# Designing a minibinder against the kinase RsbW

The target is the serine/threonine-protein kinase RsbW from Clostridia: MNSNTVDLHIPGGESMRLVARLATVGYIASAGLTLDEAEDMKIAVAEALGAVGGERLHVQFSTADGAVEIAVVGDGKGRPREEVESEIARYVLRSLADEVEIEENGAGQIGSIRMKKRLSGGA

The starting design is a minibinder of 73 residues: MPTLEFRQFVKGIDLYIRVNNPKNAEAILGFAAGAVKGLFYPIGKKLTPEEKKEMLESLKKFLEKVKEESEEQ

This is the structural model for those sequences.
Amino acid sequence: MNSNTVDLHIPGGESMRLVARLATVGYIASAGLTLDEAEDMKIAVAEALGAVGGERLHVQFSTADGAVEIAVVGDGKGRPREEVESEIARYVLRSLADEVEIEENGAGQIGSIRMKKRLSGGA
Amino acid sequence: MPTLEFRQFVKGIDLYIRVNNPKNAEAILGFAAGAVKGLFYPIGKKLTPEEKKEMLESLKKFLEKVKEESEEQ
């Protein structure tokens, strides 16, 4: 497949999560999403960055087949998350993205979140 | 199968961009603009002026290569 990708590995602190948010806004702004779709995906990435713990994070961006896909992957070294927080994150993300895949590690923490938003062409 | 690649590591940030389709790289340009903005705003004080200049120049050169390749294919 001839997709283009960005892999961003960052420390998991608050300032680096801000860099990831700004990079997300920039990526989305040029991917053909409407302003509302872009706002949804910006919020979804912010939620995913909060839900995926870790001392280091891996954020991947790709666009293919008329959809934007963003993944947030942690290194498993963050604080444990409660199961109810994982359930809430899943619900919120599904309201913002068209497809959501969440993988948990062996301790019940969210280890990764992958989100897809299809381009609607605006309305 | 040629791939244009860019990799930069600074202050614990590892950025890796793979361009397999130069004709369809608009989101990559948008990402670069957003990431530069993030690194130059409140957290950018961790980077020296020289580091900021070097990052910007190297990324600009990469994006120019992406543009050249899109015109050759």

The site on RsbW combines a strand edge, running from Thr5 to Pro11, with a neighboring helical face that includes Met16, Val19, Ala23 and Tyr27. The binder's second strand pairs with that edge through backbone hydrogen bonds, while its first helix lies against the helical face. All structures and outcomes here come from comparing computed models, and none is measured. Each variant is built from the best design so far and judged against it.

## 1. E26H/A27K/F31M

What happens when the binder's helix takes a histidine, a lysine and a methionine together? Glu26 only grazes target Ser30, Ala27 rests against target Tyr27 and Ala31, and Phe31 sits among target Val6, Leu8, Ala23, Tyr27 and Phe61.

The variant ranks far worse and is dropped. It has no reliable pose from which to read contacts. A charge in a snug spot or the loss of the aromatic ring could be responsible, but the mutations cannot be separated.

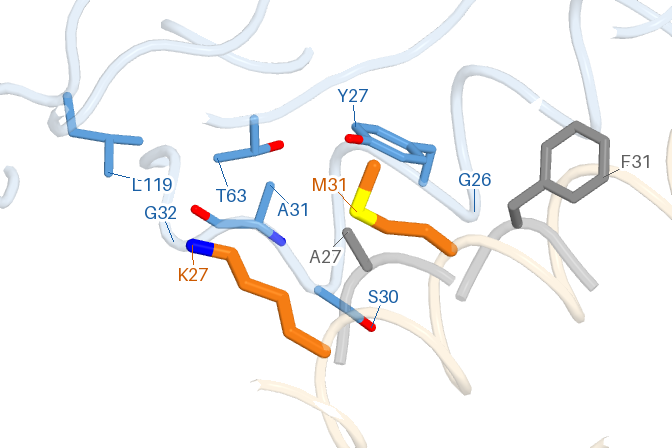
F31M and A27K, overlaid on the earlier pose near target Tyr27, Ser30 and Ala31, with old side chains gray, new ones orange and target residues blue. In every panel, a dashed line is a polar contact in that particular model; the text goes by what most predictions agree on, which may be fewer bonds.

## 2. D14V/L15F/I17T

How does the pairing strand respond to new side chains? Binder Asp14 shares a backbone hydrogen bond with target His9, while Leu15 and Ile17 lie against target Leu8 and Val6, respectively.

The predicted loss is large, and the starting design stays. The variant cannot be placed with confidence. Perhaps phenylalanine crowds the strand or threonine makes a hydrophobic contact too polar, though the valine may also contribute.

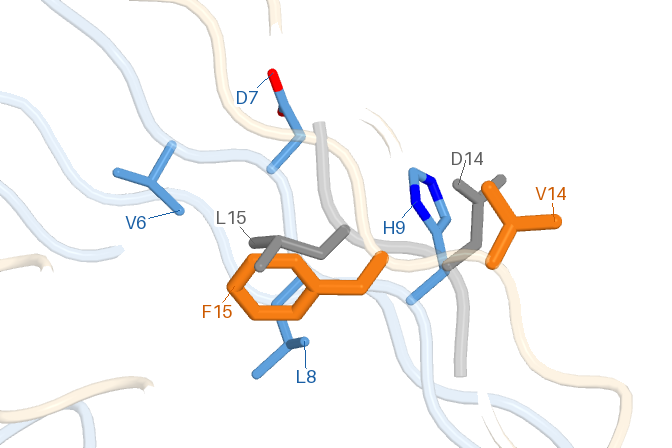
L15F and D14V, overlaid on the earlier pose beside target Val6, Asp7, Leu8 and His9.

## 3. P42V

Binder Pro42, in the first helix, makes no steady contact with the target. What does valine do in its place?

It ranks better, and P42V is carried forward. Val42 meets target Ser15, and the whole pose shifts. The strand pairing slides by two residues, so that target His9 pairs with binder Tyr16 instead of Asp14. Binder Gly12 loses its hydrogen bond to target Arg56, which now forms a salt bridge with Asp14, and binder Ile13 and Leu15 reach target Pro11 and Ile10.

Proline cannot donate a backbone hydrogen bond, so replacing it may let the helix settle differently. The gain could come from the rearrangement as much as from valine's own contact.

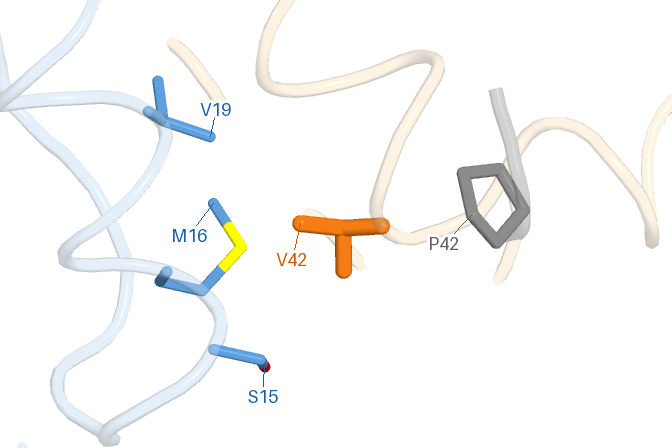
P42V near target Ser15, Met16 and Val19, with the old binder overlaid on the new pose.

## 4. G30Y

Gly30, on the binder's helix, just brushes target Gly26 and Tyr27. What comes of putting a tyrosine there?

This mutation is predicted to destabilize the complex greatly, and it is discarded. No dependable pose emerges. Glycine allows helices to approach closely, and the gap is probably too narrow for a large, rigid ring.

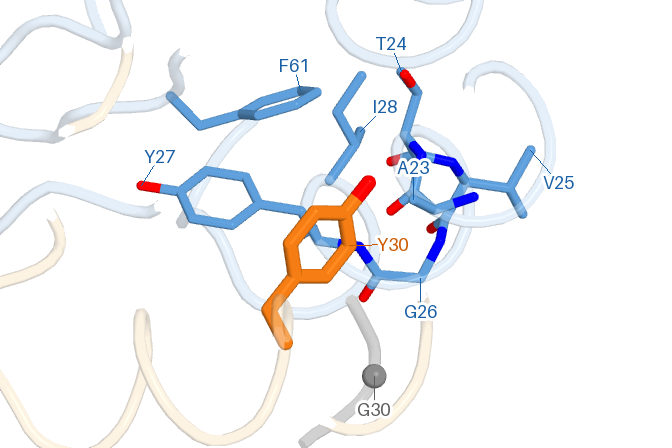
G30Y, overlaid on the earlier pose near target Ala23, Gly26 and Tyr27.

## 5. D14E

Binder Asp14 holds target Arg56 through both a salt bridge and a backbone hydrogen bond. Does the length of this acidic side chain matter?

The ranking is about the same, so Asp14 stays. Glutamate keeps the salt bridge but not the backbone bond, and binder Leu15 and Ile28 lose touch with target Ile10 and Val6. Preserving the charge may be enough here.

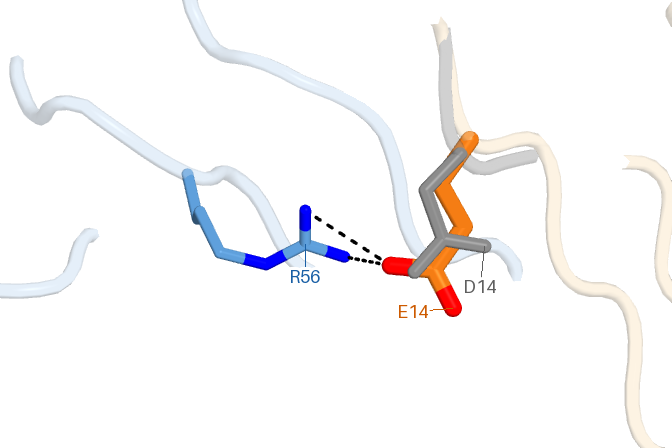
D14E beside target Arg56.

## 6. V19S

Further along the binder's strand, Val19 leans on target Val6. What if it becomes a small, polar serine?

The result is a large predicted loss, and valine is retained. The variant finds no convincing position on the target. Serine offers less hydrophobic surface and favors strands less than valine does, so both the contact and the strand may suffer.

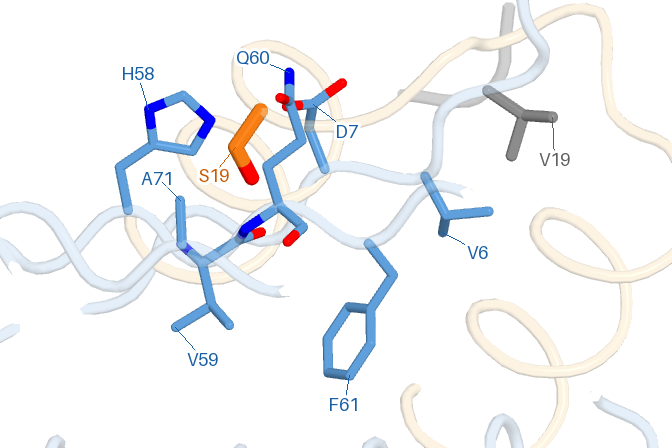
V19S, overlaid on the earlier pose near target Val6, Asp7 and Phe61.

## 7. L15V/Y16E/N20E

Binder Leu15 touches target Leu8 and Ile10, Tyr16 pairs with and lies against target His9, and Asn20 bonds to target Thr5 through backbone and side chain. How does the strand fare with a shorter hydrophobic residue and two glutamates?

It ranks worse and is set aside. Both glutamates keep the backbone pairing, but Val15 no longer reaches Leu8, and the side-chain bond to Thr5 disappears. Binder Ile17 also leaves Leu8, and Asp14 loses its salt bridge. Thinner packing or added negative charge near target Asp7 could explain the result.

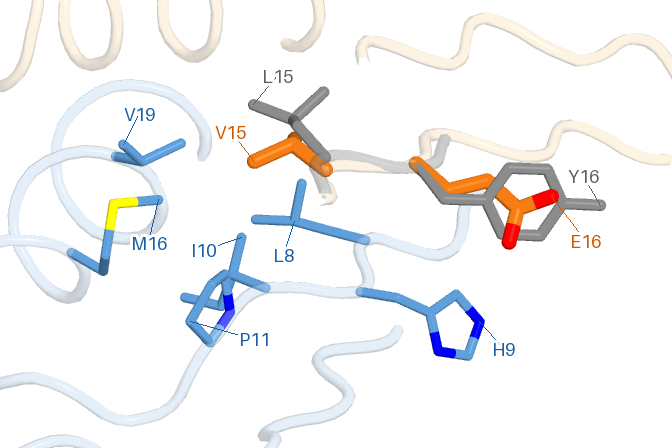
L15V and Y16E with target Leu8, His9 and Ile10.

## 8. Y16F

Binder Tyr16 lies against target His9 and pairs with its backbone. What is the effect of removing only the hydroxyl group?

There is essentially no predicted change, and the best design so far keeps its tyrosine. Phe16 makes the same contacts with His9, which suggests that the hydroxyl contributes little.

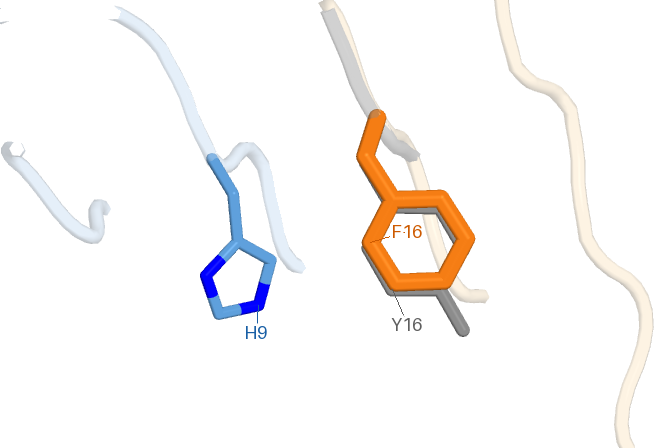
Y16F beside target His9.

## 9. F31I

Binder Phe31 reaches from the helix into the hydrophobic patch formed by target Val6, Leu8, Ala23, Tyr27 and Phe61. How does isoleucine compare?

The two rank about level, and Phe31 stays. Ile31 still touches Val6, Tyr27 and Phe61 but gives up Leu8 and Ala23, while binder Asn24 and Ala27 let go of target Ser30. A branched hydrophobic side chain apparently fills enough of the patch without being aromatic.

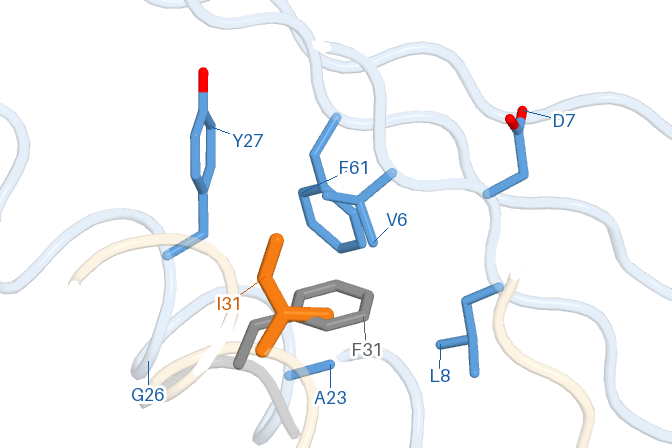
F31I among target Val6, Leu8, Ala23, Tyr27 and Phe61.

## 10. Y16H

Suppose binder Tyr16, the strand partner of target His9, becomes a histidine itself. What does a smaller, more polar ring do?

The ranking hardly moves, and the mutation is not adopted. His16 keeps the backbone hydrogen bond while losing the packing against His9. The main chain therefore seems to do most of the work at this position.

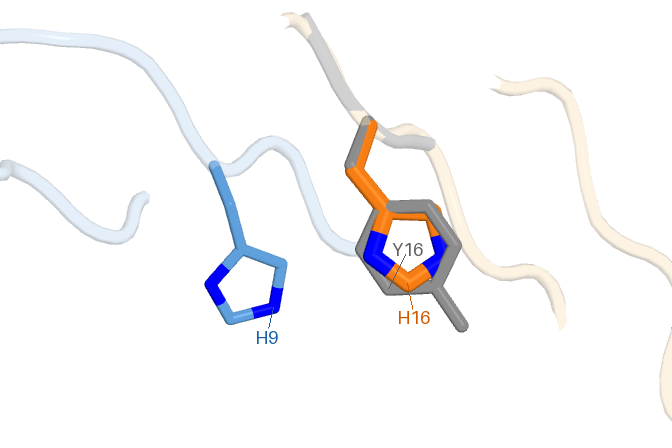
Y16H beside target His9.

## 11. I13V

At the start of the binder's pairing strand, Ile13 contacts target Pro11 and Met16. What follows from trimming it by one carbon?

Neither a gain nor a loss is predicted, so isoleucine remains. Val13 holds on to Met16 but not Pro11, and binder Leu15 slips off target Ile10. Those lost contacts appear to be dispensable.

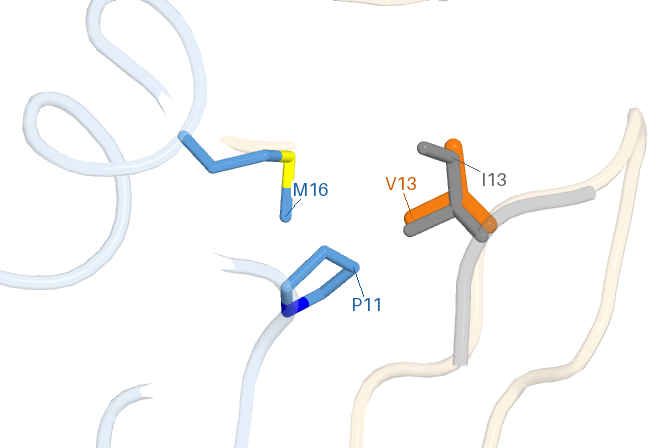
I13V with target Pro11 and Met16.

## 12. G38L

Gly38, in the binder's helix, makes only glancing contact with target Val19 and Leu22. What happens when a leucine faces these hydrophobic neighbors?

The variant ranks far worse, and glycine is kept. With no trustworthy pose, the cause has to be inferred. Leucine matches its neighbors chemically, but the helices probably pass too close to leave room for it.

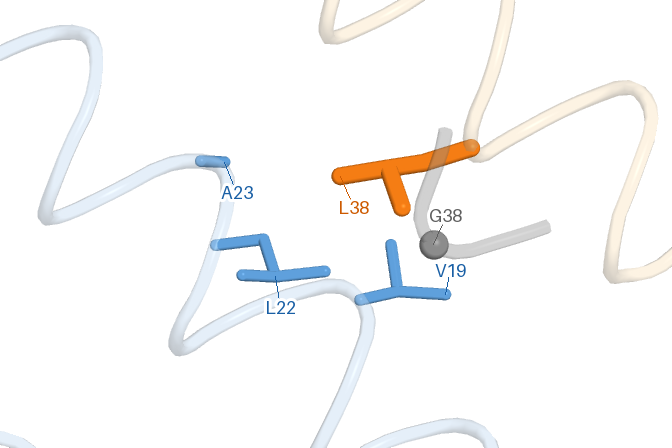
G38L near target Val19, Leu22 and Ala23.

## 13. Y16F/A27M/G30N

Binder Tyr16 pairs with target His9, Ala27 now rests on target Tyr27 and Ser30, and Gly30 skims target Gly26 and Tyr27. What do phenylalanine, methionine and asparagine make of these positions together?

They bring a predicted gain, and all three enter the best design so far. Phe16 keeps the His9 contacts, Met27 extends its reach to target Ala31, and Asn30 settles against Gly26 while hydrogen bonding to Ser30. Elsewhere, binder Asn24 loses its bond to Ser30, and Asp14 trades its salt bridge for simple contact with target Arg56.

Because Y16F alone changes little, the helix mutations are the likelier source, though neither is isolated. Asparagine may fit where tyrosine does not because it is smaller and finds a polar partner.

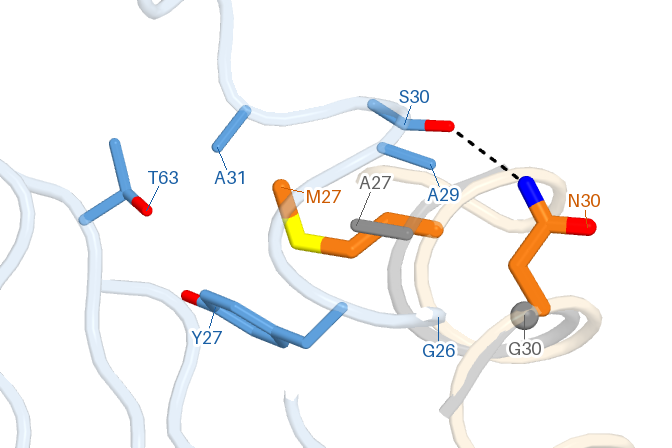
A27M and G30N with target Gly26, Tyr27, Ser30 and Ala31.

## 14. N20K

Binder Asn20 now meets target Thr5 through backbone pairing alone. Does it matter if the side chain becomes lysine?

The change is predicted to destabilize the complex, so Asn20 stays. Lys20 keeps the same backbone bond, and the only contact lost is a distant one, between binder Asp14 and target Arg56. The contacts offer no clear explanation.

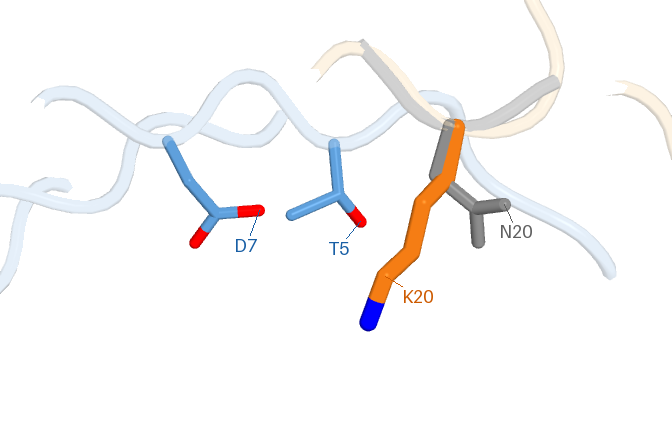
N20K near target Thr5 and Asp7.

## 15. N20K/N24G/Y41E

What if that lysine comes with a glycine in the loop and a glutamate in the helix? Binder Asn20 pairs with target Thr5, Asn24 lightly touches target Ser30, and Tyr41 lies on target Leu18.

This combination ranks worse and is not kept. The Thr5 and Leu18 contacts persist, and Gly24 grazes target Asn2 and Asn4. Binder Glu26 comes against Ser30 as Asn30 loses its hydrogen bond there. N20K could account for the loss, leaving the effects of its companions uncertain.

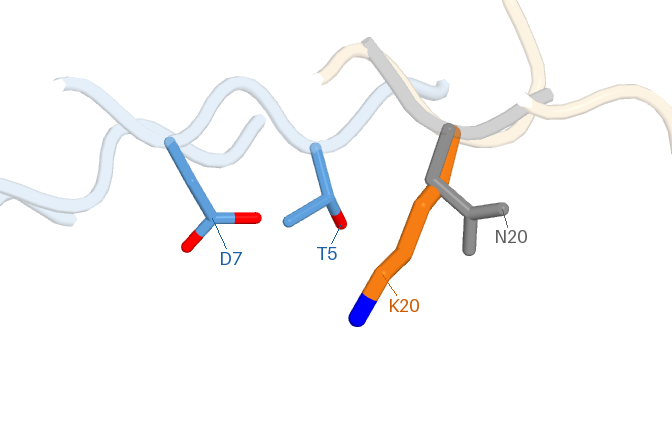
The N20K mutation of this variant, with target Thr5 and Asp7.

## 16. D14E/N20K/N24G

Now the lysine and glycine are joined by glutamate in place of binder Asp14, which contacts target Arg56. Asn20 again starts out paired with target Thr5, and Asn24 close to target Ser30. Where does this set land?

It gives a predicted loss, and the best design so far stands. Glu14 forms a salt bridge with Arg56 and Lys20 keeps its pairing, but binder Ile13 leaves target Pro11 and the Asn30 bond to Ser30 breaks. That bond is lost in both of these Gly24 variants, hinting that the loop helps position the helix, although N20K alone could again explain the ranking.

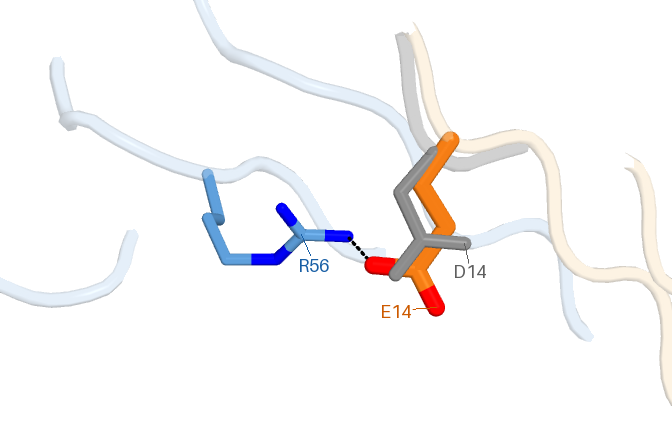
The D14E mutation of this variant, with target Arg56.

## 17. D14E

Binder Asp14 currently touches target Arg56 and makes a backbone hydrogen bond to it, without a salt bridge. What does glutamate do by itself in this setting?

The variant ranks about the same, and aspartate stays. Glu14 makes the salt bridge, while binder Leu15 and Ile17 lose contact with target Ile10 and Leu8. The changes may offset each other, or the charge pair may simply be worth little.

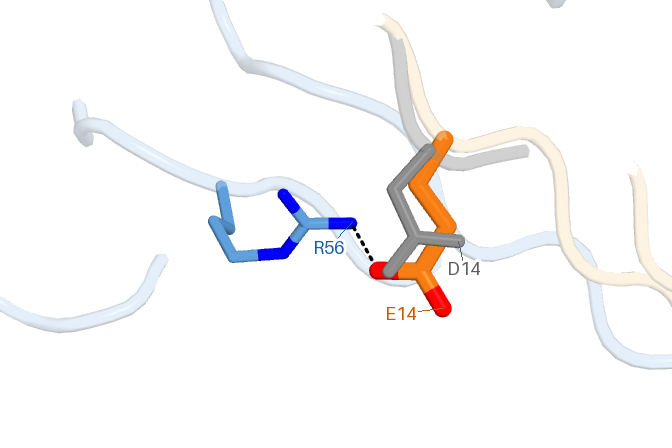
D14E next to target Arg56.

## 18. D14E/N24G/F31A

Binder Asp14 contacts target Arg56, Asn24 brushes target Ser30, and Phe31 fills the patch between the target's strand and helix. What happens with glutamate, glycine and alanine in their places?

The variant ranks worse and is dropped. Ala31 reaches only target Tyr27, and Gly24 skims target Asn4 and Thr63. The strand slides back to its starting register, with Glu14 opposite target His9 and Phe16 opposite target Asp7. Emptying the hydrophobic patch is a plausible cause, since D14E alone is neutral, but N24G may share the responsibility.

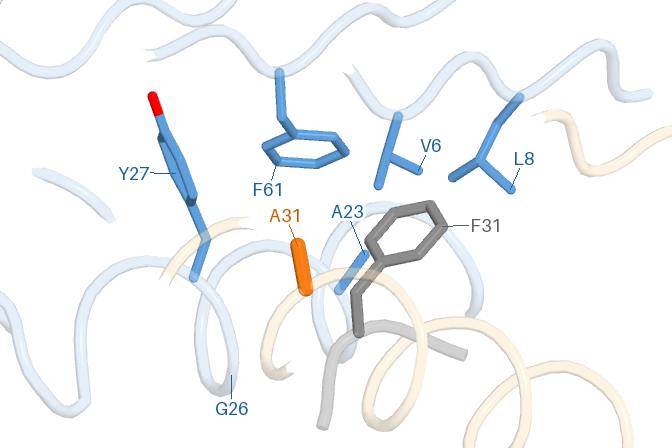
F31A among target Val6, Leu8, Ala23, Tyr27 and Phe61.

## What RsbW wants from a binder

The best design overall carries Y16F/A27M/G30N/P42V and ranks far better than the start, with a confidently predicted interface: MPTLEFRQFVKGIDLFIRVNNPKNAEMILNFAAGAVKGLFYVIGKKLTPEEKKEMLESLKKFLEKVKEESEEQ

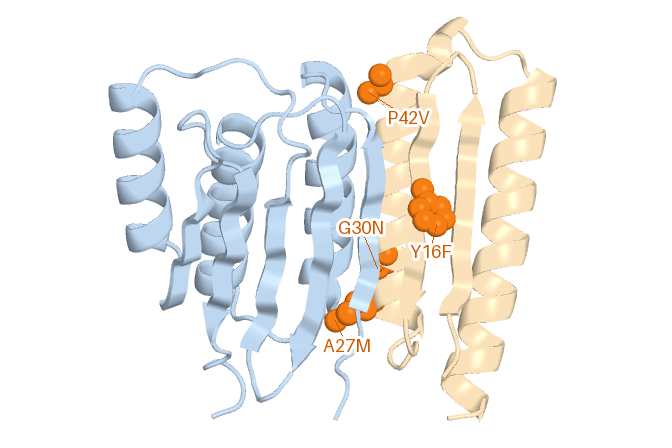
The whole final complex, with the target pale blue, the binder pale orange and the side chains that differ from the start as orange spheres.

The predictions favor a binder strand whose positions 16, 18 and 20 pair with the backbone of target His9, Asp7 and Thr5. Hydrophobic residues at binder positions 13, 15, 17 and 19 cover the adjoining surface, with Val19 against target Val6 the clearest requirement. Position 13 accepts isoleucine or valine, 14 either acid, and 16 tyrosine, phenylalanine or histidine, while 20 does better with asparagine than lysine.

On the binder's helix, the models favor a substantial hydrophobic residue at 31, either phenylalanine or isoleucine, and valine over proline at 42. Met27 and Asn30, tested only in combination, add packing and a hydrogen bond around target Ser30. The changes predicted to be worth avoiding are serine at 19, lysine at 20, and bulk where the helices seem to pass closest, as with tyrosine at 30 or leucine at 38.